Client: The target is an ABC transporter ATP-binding protein, with this sequence: MLTIESLEVTYGSIRAVACVDITLGKGRVAALLGANGAGKSSTMKAVGGLLRPSGGRVVFDGADITGMPAHRVARRGLALVPEGRMVVGCLTVEENLDLSAYARGRRRKALADDVYDLFPRLAERRGQTAALMSGGEQQMLAIGRALMTAPSLLLLDEPSMGLSPALVDTVFGAISEIRSAGMTMLLVEQNAALAFPMADHACLIQRGAIVAEGTPDELERDPATIARHLGIDEEAAAEPEQEPAQDGRAERGATA

The starting binder is: MSEEKAKRLAELFRKFMKAVEEGDNKRAIEILDEIFSLLEEEPKTEQIIYLLRIFKNALEDLR

In silico complex, binder last:
């Protein structure tokens, strides 16, 4: 279980995260959706111990982890997969997986077999140098390496970024399997169509604050709100109603 | 990154993993420091350096 309470992150005079509140129950998946610069990565970094928040509180598994350094956050069972497919290019697939297991002192073979079952493409290429792999294969490797720490909470920062549609489908197929195994996850994305099938609850972030939230079904009933806050082009999503009168207020999502 | 530096880094990473497997945490930390030195000369290695700093801090906490 993860609780983010009134989180604030500043870089000098810039307030990248103004106020973020997220509650994530054990075994559930939350999505954090926003355009570039909305505060997604700063939120993830503050939770993962990569930066110190300037305000607010982060509670993980009943413990206050606010401002805790990343290696201690990781030791508590929180694994962050940052954007950019952070792999060691000069090492093979197997060596990349082993690197995380060796640092934790765990039996690597049993965990590696689980990762290879989840990602057969990695198993096929276990002896291949990571730098020679496609971006989608490197993304699968970055996720697999995080799983080698046996986490209780997995944070995924834009896993679709820079991938072809076919590779996105493959990566999200694996994320769906991780979800079905009961992994608690916080998924950061820009594309609601990728995040909503995975999520039990979604939060839209804009200018460092949560501007809408609810279940995917609730949010999908108002796709214009999603497009407005994410800055996504709506040409593919036709507006079905002719509403000559202005509606009064956007309905906030009900607590489930 | 040159092919020679990449080969040297791979050798160091493998030595690092062997030292950890043997329980020689002092040697493992020394090898990580050598890896840091080589990576600091290279662009676009900030994320890898950060990951390795997490490993180093974790090994130091085991002492």
């Amino acid at each position: 279980m993860l609780t983010i309470e009134s989180l604030e992150v500043t870089y000098g005079s810039i307030r990248a995260v103004a106020c973020v509140d997220i509650t994530l129950g054990k075994g559930r998946v939350a999505a954090l959706l926003g355009a570039n610069g909305a505060g997604k990565s700063s939120t993830m970094k503050a939770v993962g111990g990569l930066l110190r928040p300037s305000g607010g509180r982060v509670v993980f598994d009943g413990a206050d982890i606010t401002g805790m350094p990343a290696h201690r956050v990781a030791r508590r069972g929180l694994a962050l997969v940052p954007e950019g497919r952070m792999v060691v290019g000069c090492l093979t697939v197997e060596e990349n997986l082993d690197l995380s297991a060796y640092a934790r002192g765990r039996r690597r073979k049993a965990l590696a077999d689980d990762v290879y079952d989840l990602f057969p493409r990695l198993a096929e290429r276990r002896g291949q140098t990571a730098a020679l792999m496609s971006g989608g294969e490197q993304q699968m490797l970055a996720i697999g390496r995080a799983l080698m720490t046996a986490p209780s909470l997995l944070l995924l920062d834009e896993p679709s970024m820079g991938l072809s549609p076919a590779l996105v489908d493959t990566v999200f197929g694996a994320i769906s399997e991780i979800r079905s195994a009961g992994m608690t996850m916080l998924l950061v994305e820009q594309n609601a169509a990728l995040a909503f099938p995975m999520a039990d609850h979604a939060c839209l972030i804009q200018r460092g604050a949560i501007v809408a939230e609810g279940t995917p079904d609730e949010l999908e009933r108002d796709p214009a709100t999603i497009a407005r806050h994410l800055g996504i082009d709506e040409e593919a999503a036709a507006e079905p109603e002719q509403e000559p009168a202005q509606d009064g207020r956007a309905e906030r999502g009900a607590t489930a | 990154m040159s092919e020679e530096k990449a080969k040297r880094l791979a050798e160091l990473f493998r030595k690092f993993m062997k030292a950890v497997e043997e329980g020689d945490n002092k040697r493992a930390i020394e090898i990580l420091d050598e890896i840091f030195s080589l990576l600091e000369e290279e662009p676009k290695t900030e994320q890898i350096i950060y990951l390795l700093r997490i490993f180093k801090n974790a090994l130091e906490d085991l002492r």

Consultant: All structures and binding effects here are computed predictions, and none has been tested by experiment.

Client: What comes of the first round, with serine in place of Ala58 and glutamine in place of Asp61 on the binder's third helix?

Consultant: Predicted affinity is lower. Asp61 hydrogen-bonds to target His71 and forms a salt bridge with target Arg72, whereas neutral glutamine only rests against the histidine. Serine loses Ala58's faint contact with that histidine. The missing charge is a plausible cause, though the mutations are not separated.

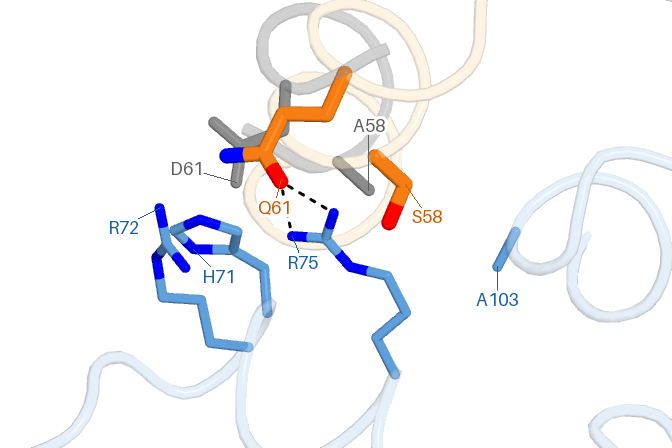
Glutamine in place of Asp61 and serine in place of Ala58 near target His71 and Arg72, with old side chains gray, new ones orange and target residues blue. These views use one predicted model apiece and draw its polar contacts as dashes; the text goes by what most predictions agree on, which may be fewer bonds.

Client: And aspartate in place of Tyr50 with isoleucine in place of Asp61, on the same helix?

Consultant: That ranks lower. Binder Tyr50 lies against target Leu50, while the short aspartate finds no lasting partner. Isoleucine touches target His71 but cannot supply the hydrogen bond or the salt bridge. Either loss could matter.

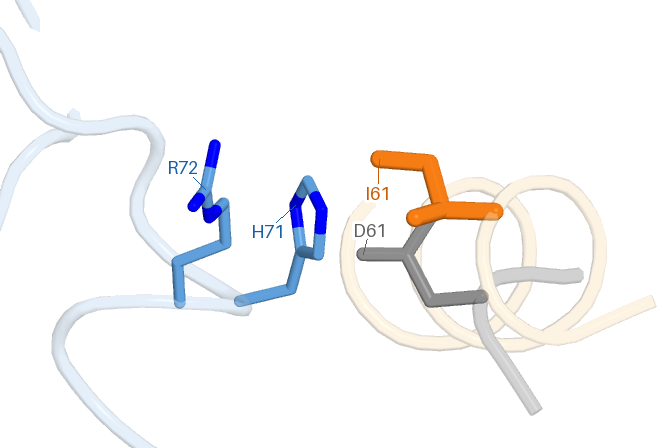
Isoleucine in place of Asp61, with target His71 and Arg72.

Client: Earlier in that helix, what about methionine in place of Gln47 and phenylalanine in place of Ile48?

Consultant: The pair is far inferior by the score. In the reference, the best design so far, Gln47 meets target Met86 and Ile48 meets target Val88. The mutant cannot be placed reliably, so its contacts are unknown. An aromatic ring may be too bulky beside this target loop.

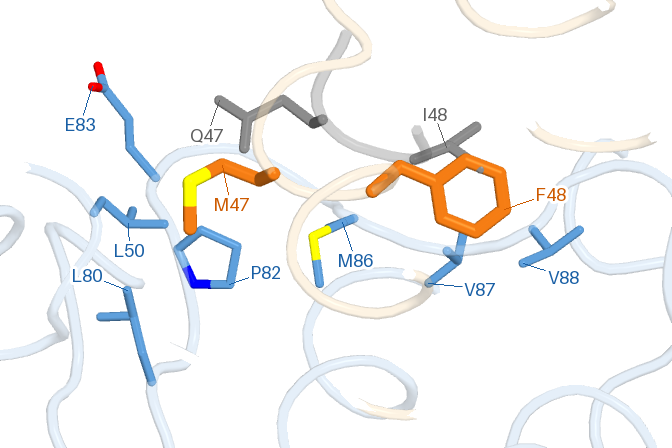
Methionine in place of Gln47 and phenylalanine in place of Ile48, with target Met86 and Val88.

Client: Suppose methionine in place of Gln47 comes with glutamine in place of Leu51, one turn along.

Consultant: This is predicted to weaken binding. Both positions still touch target Met86, the methionine also reaches target Pro82, and the new glutamine hydrogen-bonds to target Arg145. These added contacts do not explain the decline.

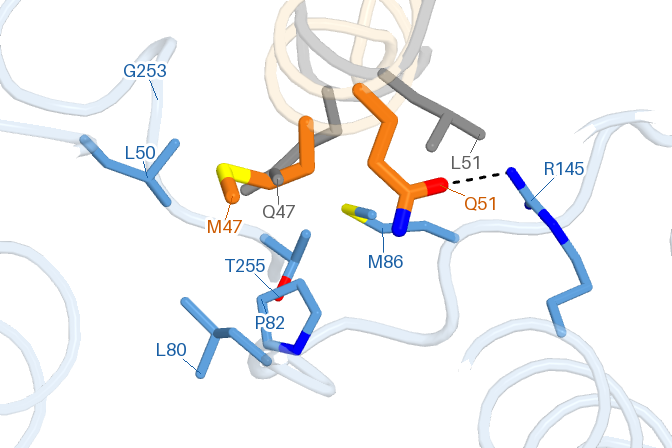
Methionine in place of Gln47 and glutamine in place of Leu51, with target Pro82, Met86 and Arg145.

Client: On the binder's first helix, how does methionine in place of Arg14 fare?

Consultant: Predicted affinity is much lower. Arg14 lies along target Glu95 and forms a salt bridge with it. Methionine is long but uncharged, and the binder no longer has a dependable placement. As this is a lone mutation, the charge pair looks like an anchor.

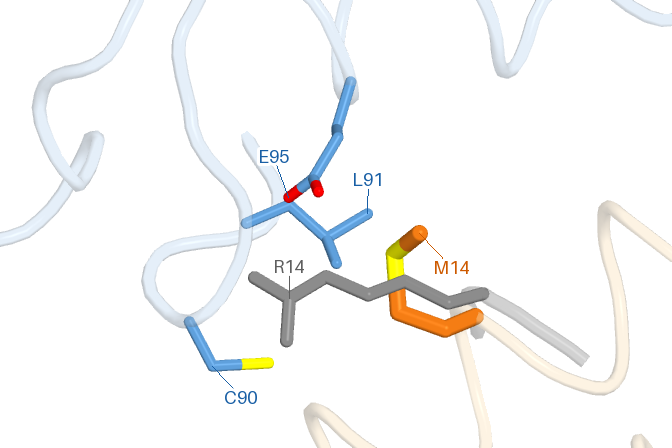
Methionine in place of Arg14, with target Cys90, Leu91 and Glu95.

Client: What about aspartate in place of Ala10 and leucine in place of Phe13, just beside it?

Consultant: The design ranks far lower. Ala10 sits against target Cys90, and Phe13 covers a hydrophobic patch of target Val88, Cys90, Leu91 and Leu99. The mutant yields no trustworthy arrangement. Adding a charge beside that patch and shrinking the side chain over it could both contribute.

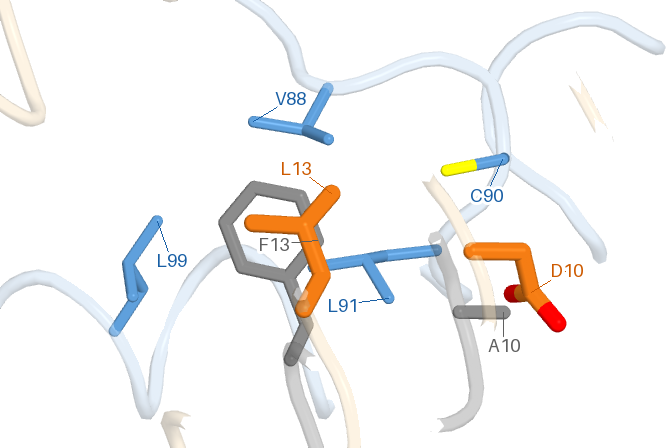
Leucine in place of Phe13 and aspartate in place of Ala10, with target Val88, Cys90, Leu91 and Leu99.

Client: Back on the third helix, what follows from phenylalanine in place of Leu51 and glutamate in place of Asn57?

Consultant: They are predicted to impair binding. The ring keeps leucine's contact with target Met86 and adds target Leu99 and Arg145, while glutamate touches target His71 as asparagine does. Binder Ile54 and Asp61 also gain packing, so the contacts offer no clear reason.

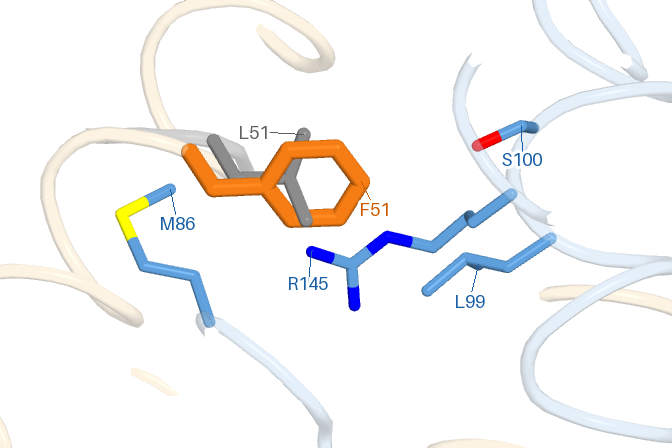
Phenylalanine in place of Leu51, with target Met86, Leu99 and Arg145.

Client: And glutamine in place of Tyr50?

Consultant: It is superior by the score and becomes the reference. Glutamine lies against target Leu50 just as tyrosine does, so the source of the gain is unclear. Since the earlier aspartate loses this contact, reach may matter more here than an aromatic ring.

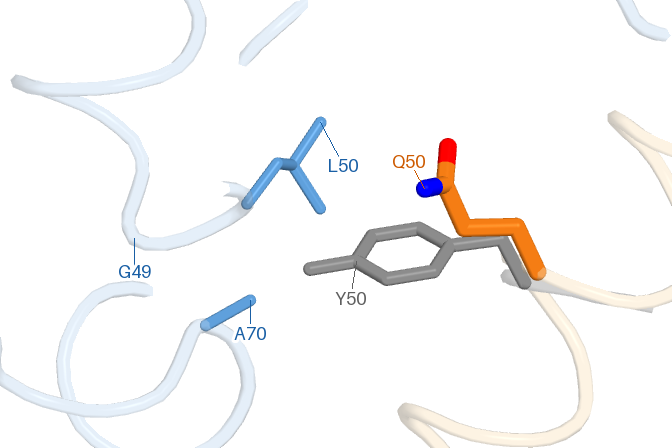
Glutamine in place of Tyr50, with target Gly49, Leu50 and Ala70.

Client: How about aspartate in place of Glu21 on the first helix, with phenylalanine in place of Leu62 on the third?

Consultant: That ranks lower than the new reference. The original residues only graze target Arg104 and Arg75, respectively. Aspartate forms a salt bridge with target Arg108, and phenylalanine settles against Arg75. However, binder Ala10 leaves target Cys90 and binder Met17 leaves target Glu95, so gains at the edges may cost more central packing.

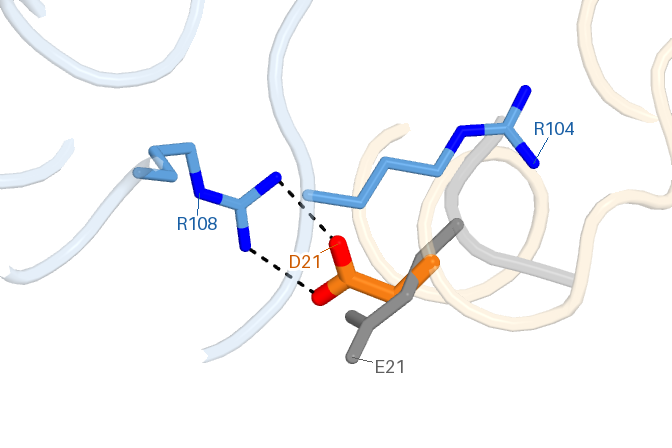
Aspartate in place of Glu21, with target Arg104 and Arg108.

Client: What does histidine in place of Ile48 do?

Consultant: It lowers predicted affinity. Isoleucine nestles against target Met86, Val87 and Val88 in the reference. Histidine holds no stable contact, and the binder sits differently. Its polar ring probably suits this greasy stretch less well than an aliphatic side chain.

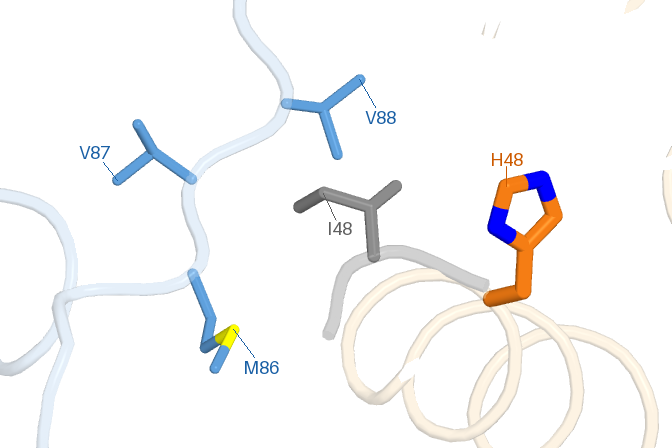
Histidine in place of Ile48, with target Met86, Val87 and Val88.

Client: And aspartate in place of Phe13?

Consultant: This mutation is predicted to weaken binding greatly. Aspartate abandons the hydrophobic patch and lies by target Glu95 and Asp98, close to the latter's negative charge. The binder shifts and picks up other contacts, but its Arg14 loses the salt bridge, and its Ala10 and Phe16 part from target Cys90 and Leu99. The phenyl ring appears to hold the first helix in position.

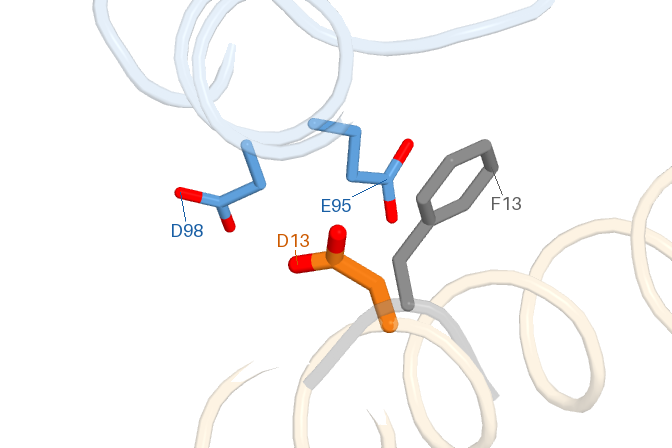
Aspartate in place of Phe13, with target Glu95 and Asp98 and the old binder overlaid on the new pose.

Client: What about tyrosine in place of Phe13 together with histidine in place of Ile48?

Consultant: By the score, that is far inferior. The binder sits differently, and histidine again has no stable partner. Tyrosine keeps target Leu91 and Leu99 and hydrogen-bonds to the backbone of target Glu95 and Leu99, but loses target Val88 and Cys90. Histidine alone costs less, which suggests that even an added hydroxyl is unwelcome at this patch.

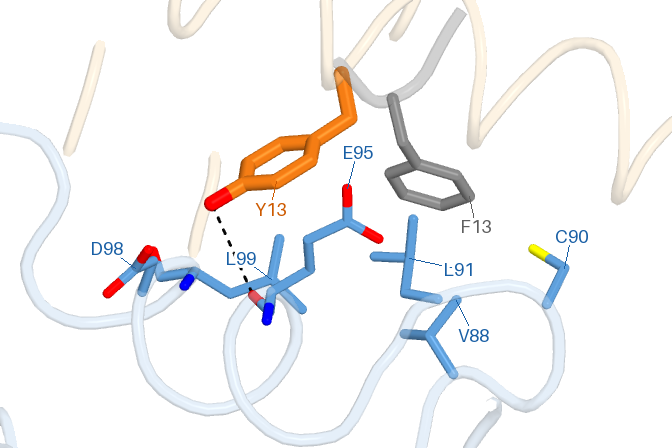
Tyrosine in place of Phe13, with target Val88, Cys90, Leu91, Glu95 and Leu99.

Client: How does the round with glutamate in place of Gln47 and lysine in place of Leu51 turn out?

Consultant: Predicted affinity is lower. Both still touch target Met86, but Gln47's hydrogen bond to the backbone of target Glu83 disappears, as does binder Gln50's contact with target Leu50. Lysine also brings a positive charge close to target Arg145, so repulsion may contribute.

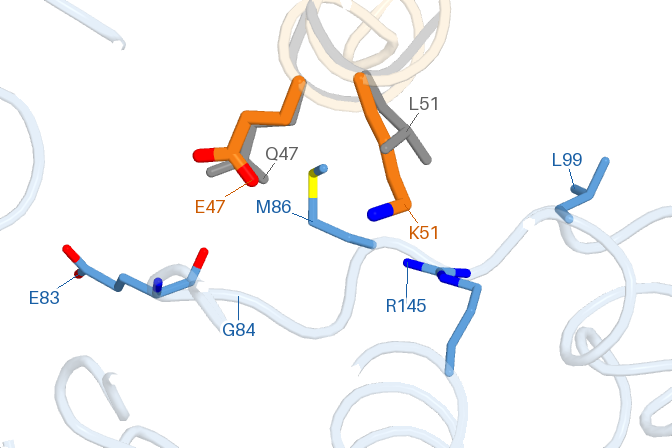
Glutamate in place of Gln47 and lysine in place of Leu51, with target Glu83, Met86 and Arg145.

Client: And lysine in place of Glu21, with isoleucine in place of Phe36 on the second helix?

Consultant: The pair ranks higher, and both mutations join the reference. Position 21 goes from brushing target Arg104 to brushing target Arg108, and position 36 has no lasting target contact either way. Binder Phe55 newly meets target Tyr102, so the benefit may be indirect, and neither mutation can be credited alone.

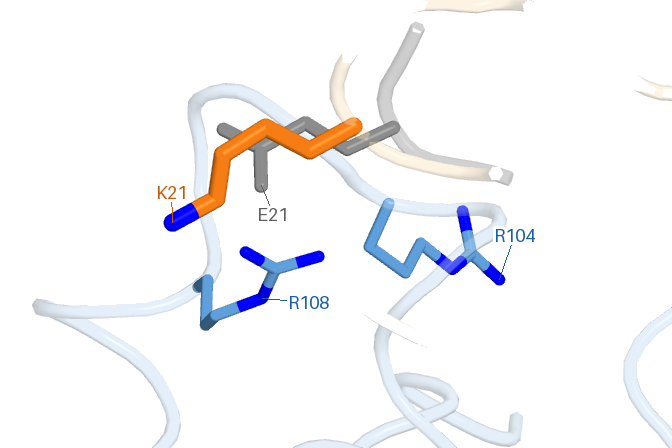
Lysine in place of Glu21, with target Arg104 and Arg108.

Client: What happens with leucine in place of Phe13 and lysine in place of Arg14?

Consultant: They are predicted to impair binding severely. Of the patch under Phe13, leucine retains only target Leu91. Lysine, though still positive, loses the salt bridge to target Glu95. Preserving hydrophobicity and charge seems insufficient for this pair, so shape and reach probably count too.

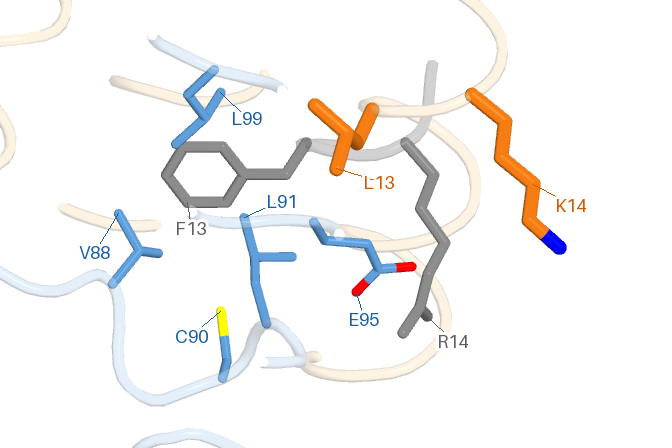
Leucine in place of Phe13 and lysine in place of Arg14, with target Leu91, Glu95 and Leu99.

Client: And leucine in place of Ile48 with glutamate in place of Leu51?

Consultant: This is predicted to strengthen binding, and both are carried forward. Glutamate keeps the contact with target Met86 and adds a salt bridge to target Arg145. Leucine only skims target Met86 and Val88, a looser fit than isoleucine's. Elsewhere, binder Lys21 gains target Tyr102 and binder Phe55 gains target Ala103. The new charge pair is a plausible reason, although no round isolates it.

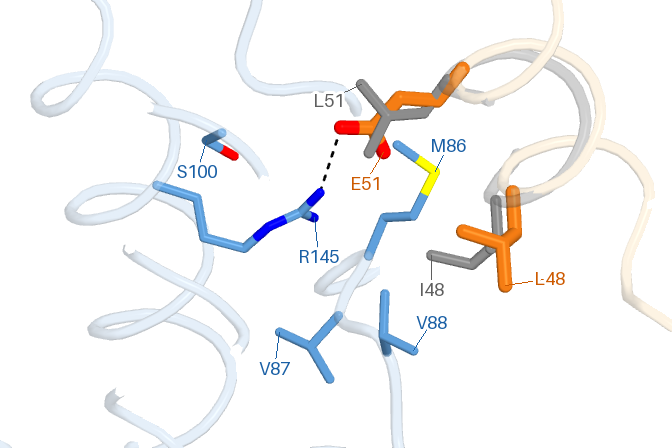
Leucine in place of Ile48 and glutamate in place of Leu51, with target Met86, Val88 and Arg145.

Client: Which design is best overall?

Consultant: That one, which carries Lys21, Ile36, Leu48, Gln50 and Glu51. It ranks far higher than the start, and its interface is predicted with confidence. Its sequence is: MSEEKAKRLAELFRKFMKAVKEGDNKRAIEILDEIISLLEEEPKTEQLIQELRIFKNALEDLR

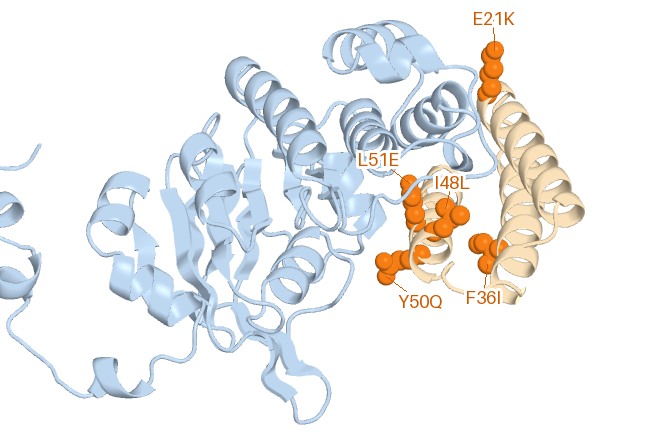
The whole final complex, with the target pale blue, the binder pale orange and side chains that differ from the start as orange spheres.

Client: So what does this target want from a binder?

Consultant: On the binder's first helix, the predictions favor Phe13 over the patch of target Val88, Cys90, Leu91 and Leu99, with Arg14 paired to target Glu95. Every design altering either ranks far lower. Binder Ala10, Phe16 and Met17 supply the surrounding nonpolar packing.

On the third helix, they favor acids facing target arginines: Asp61 by target His71 and Arg72, and Glu51 by target Arg145, though both inferences rest on paired mutations. They also favor glutamine at binder positions 47 and 50 and an aliphatic residue at 48. In the best design, binder Ile54 rests on target Ala70 and His71, and binder Phe55 on target Leu99, Tyr102 and Ala103.

The predictions argue against smaller or more polar side chains at binder position 13, rings at 48, a positive charge at 51 and loss of the charge at 14 or 61. Extra contacts alone are a poor guide, since several designs gain them and still rank lower.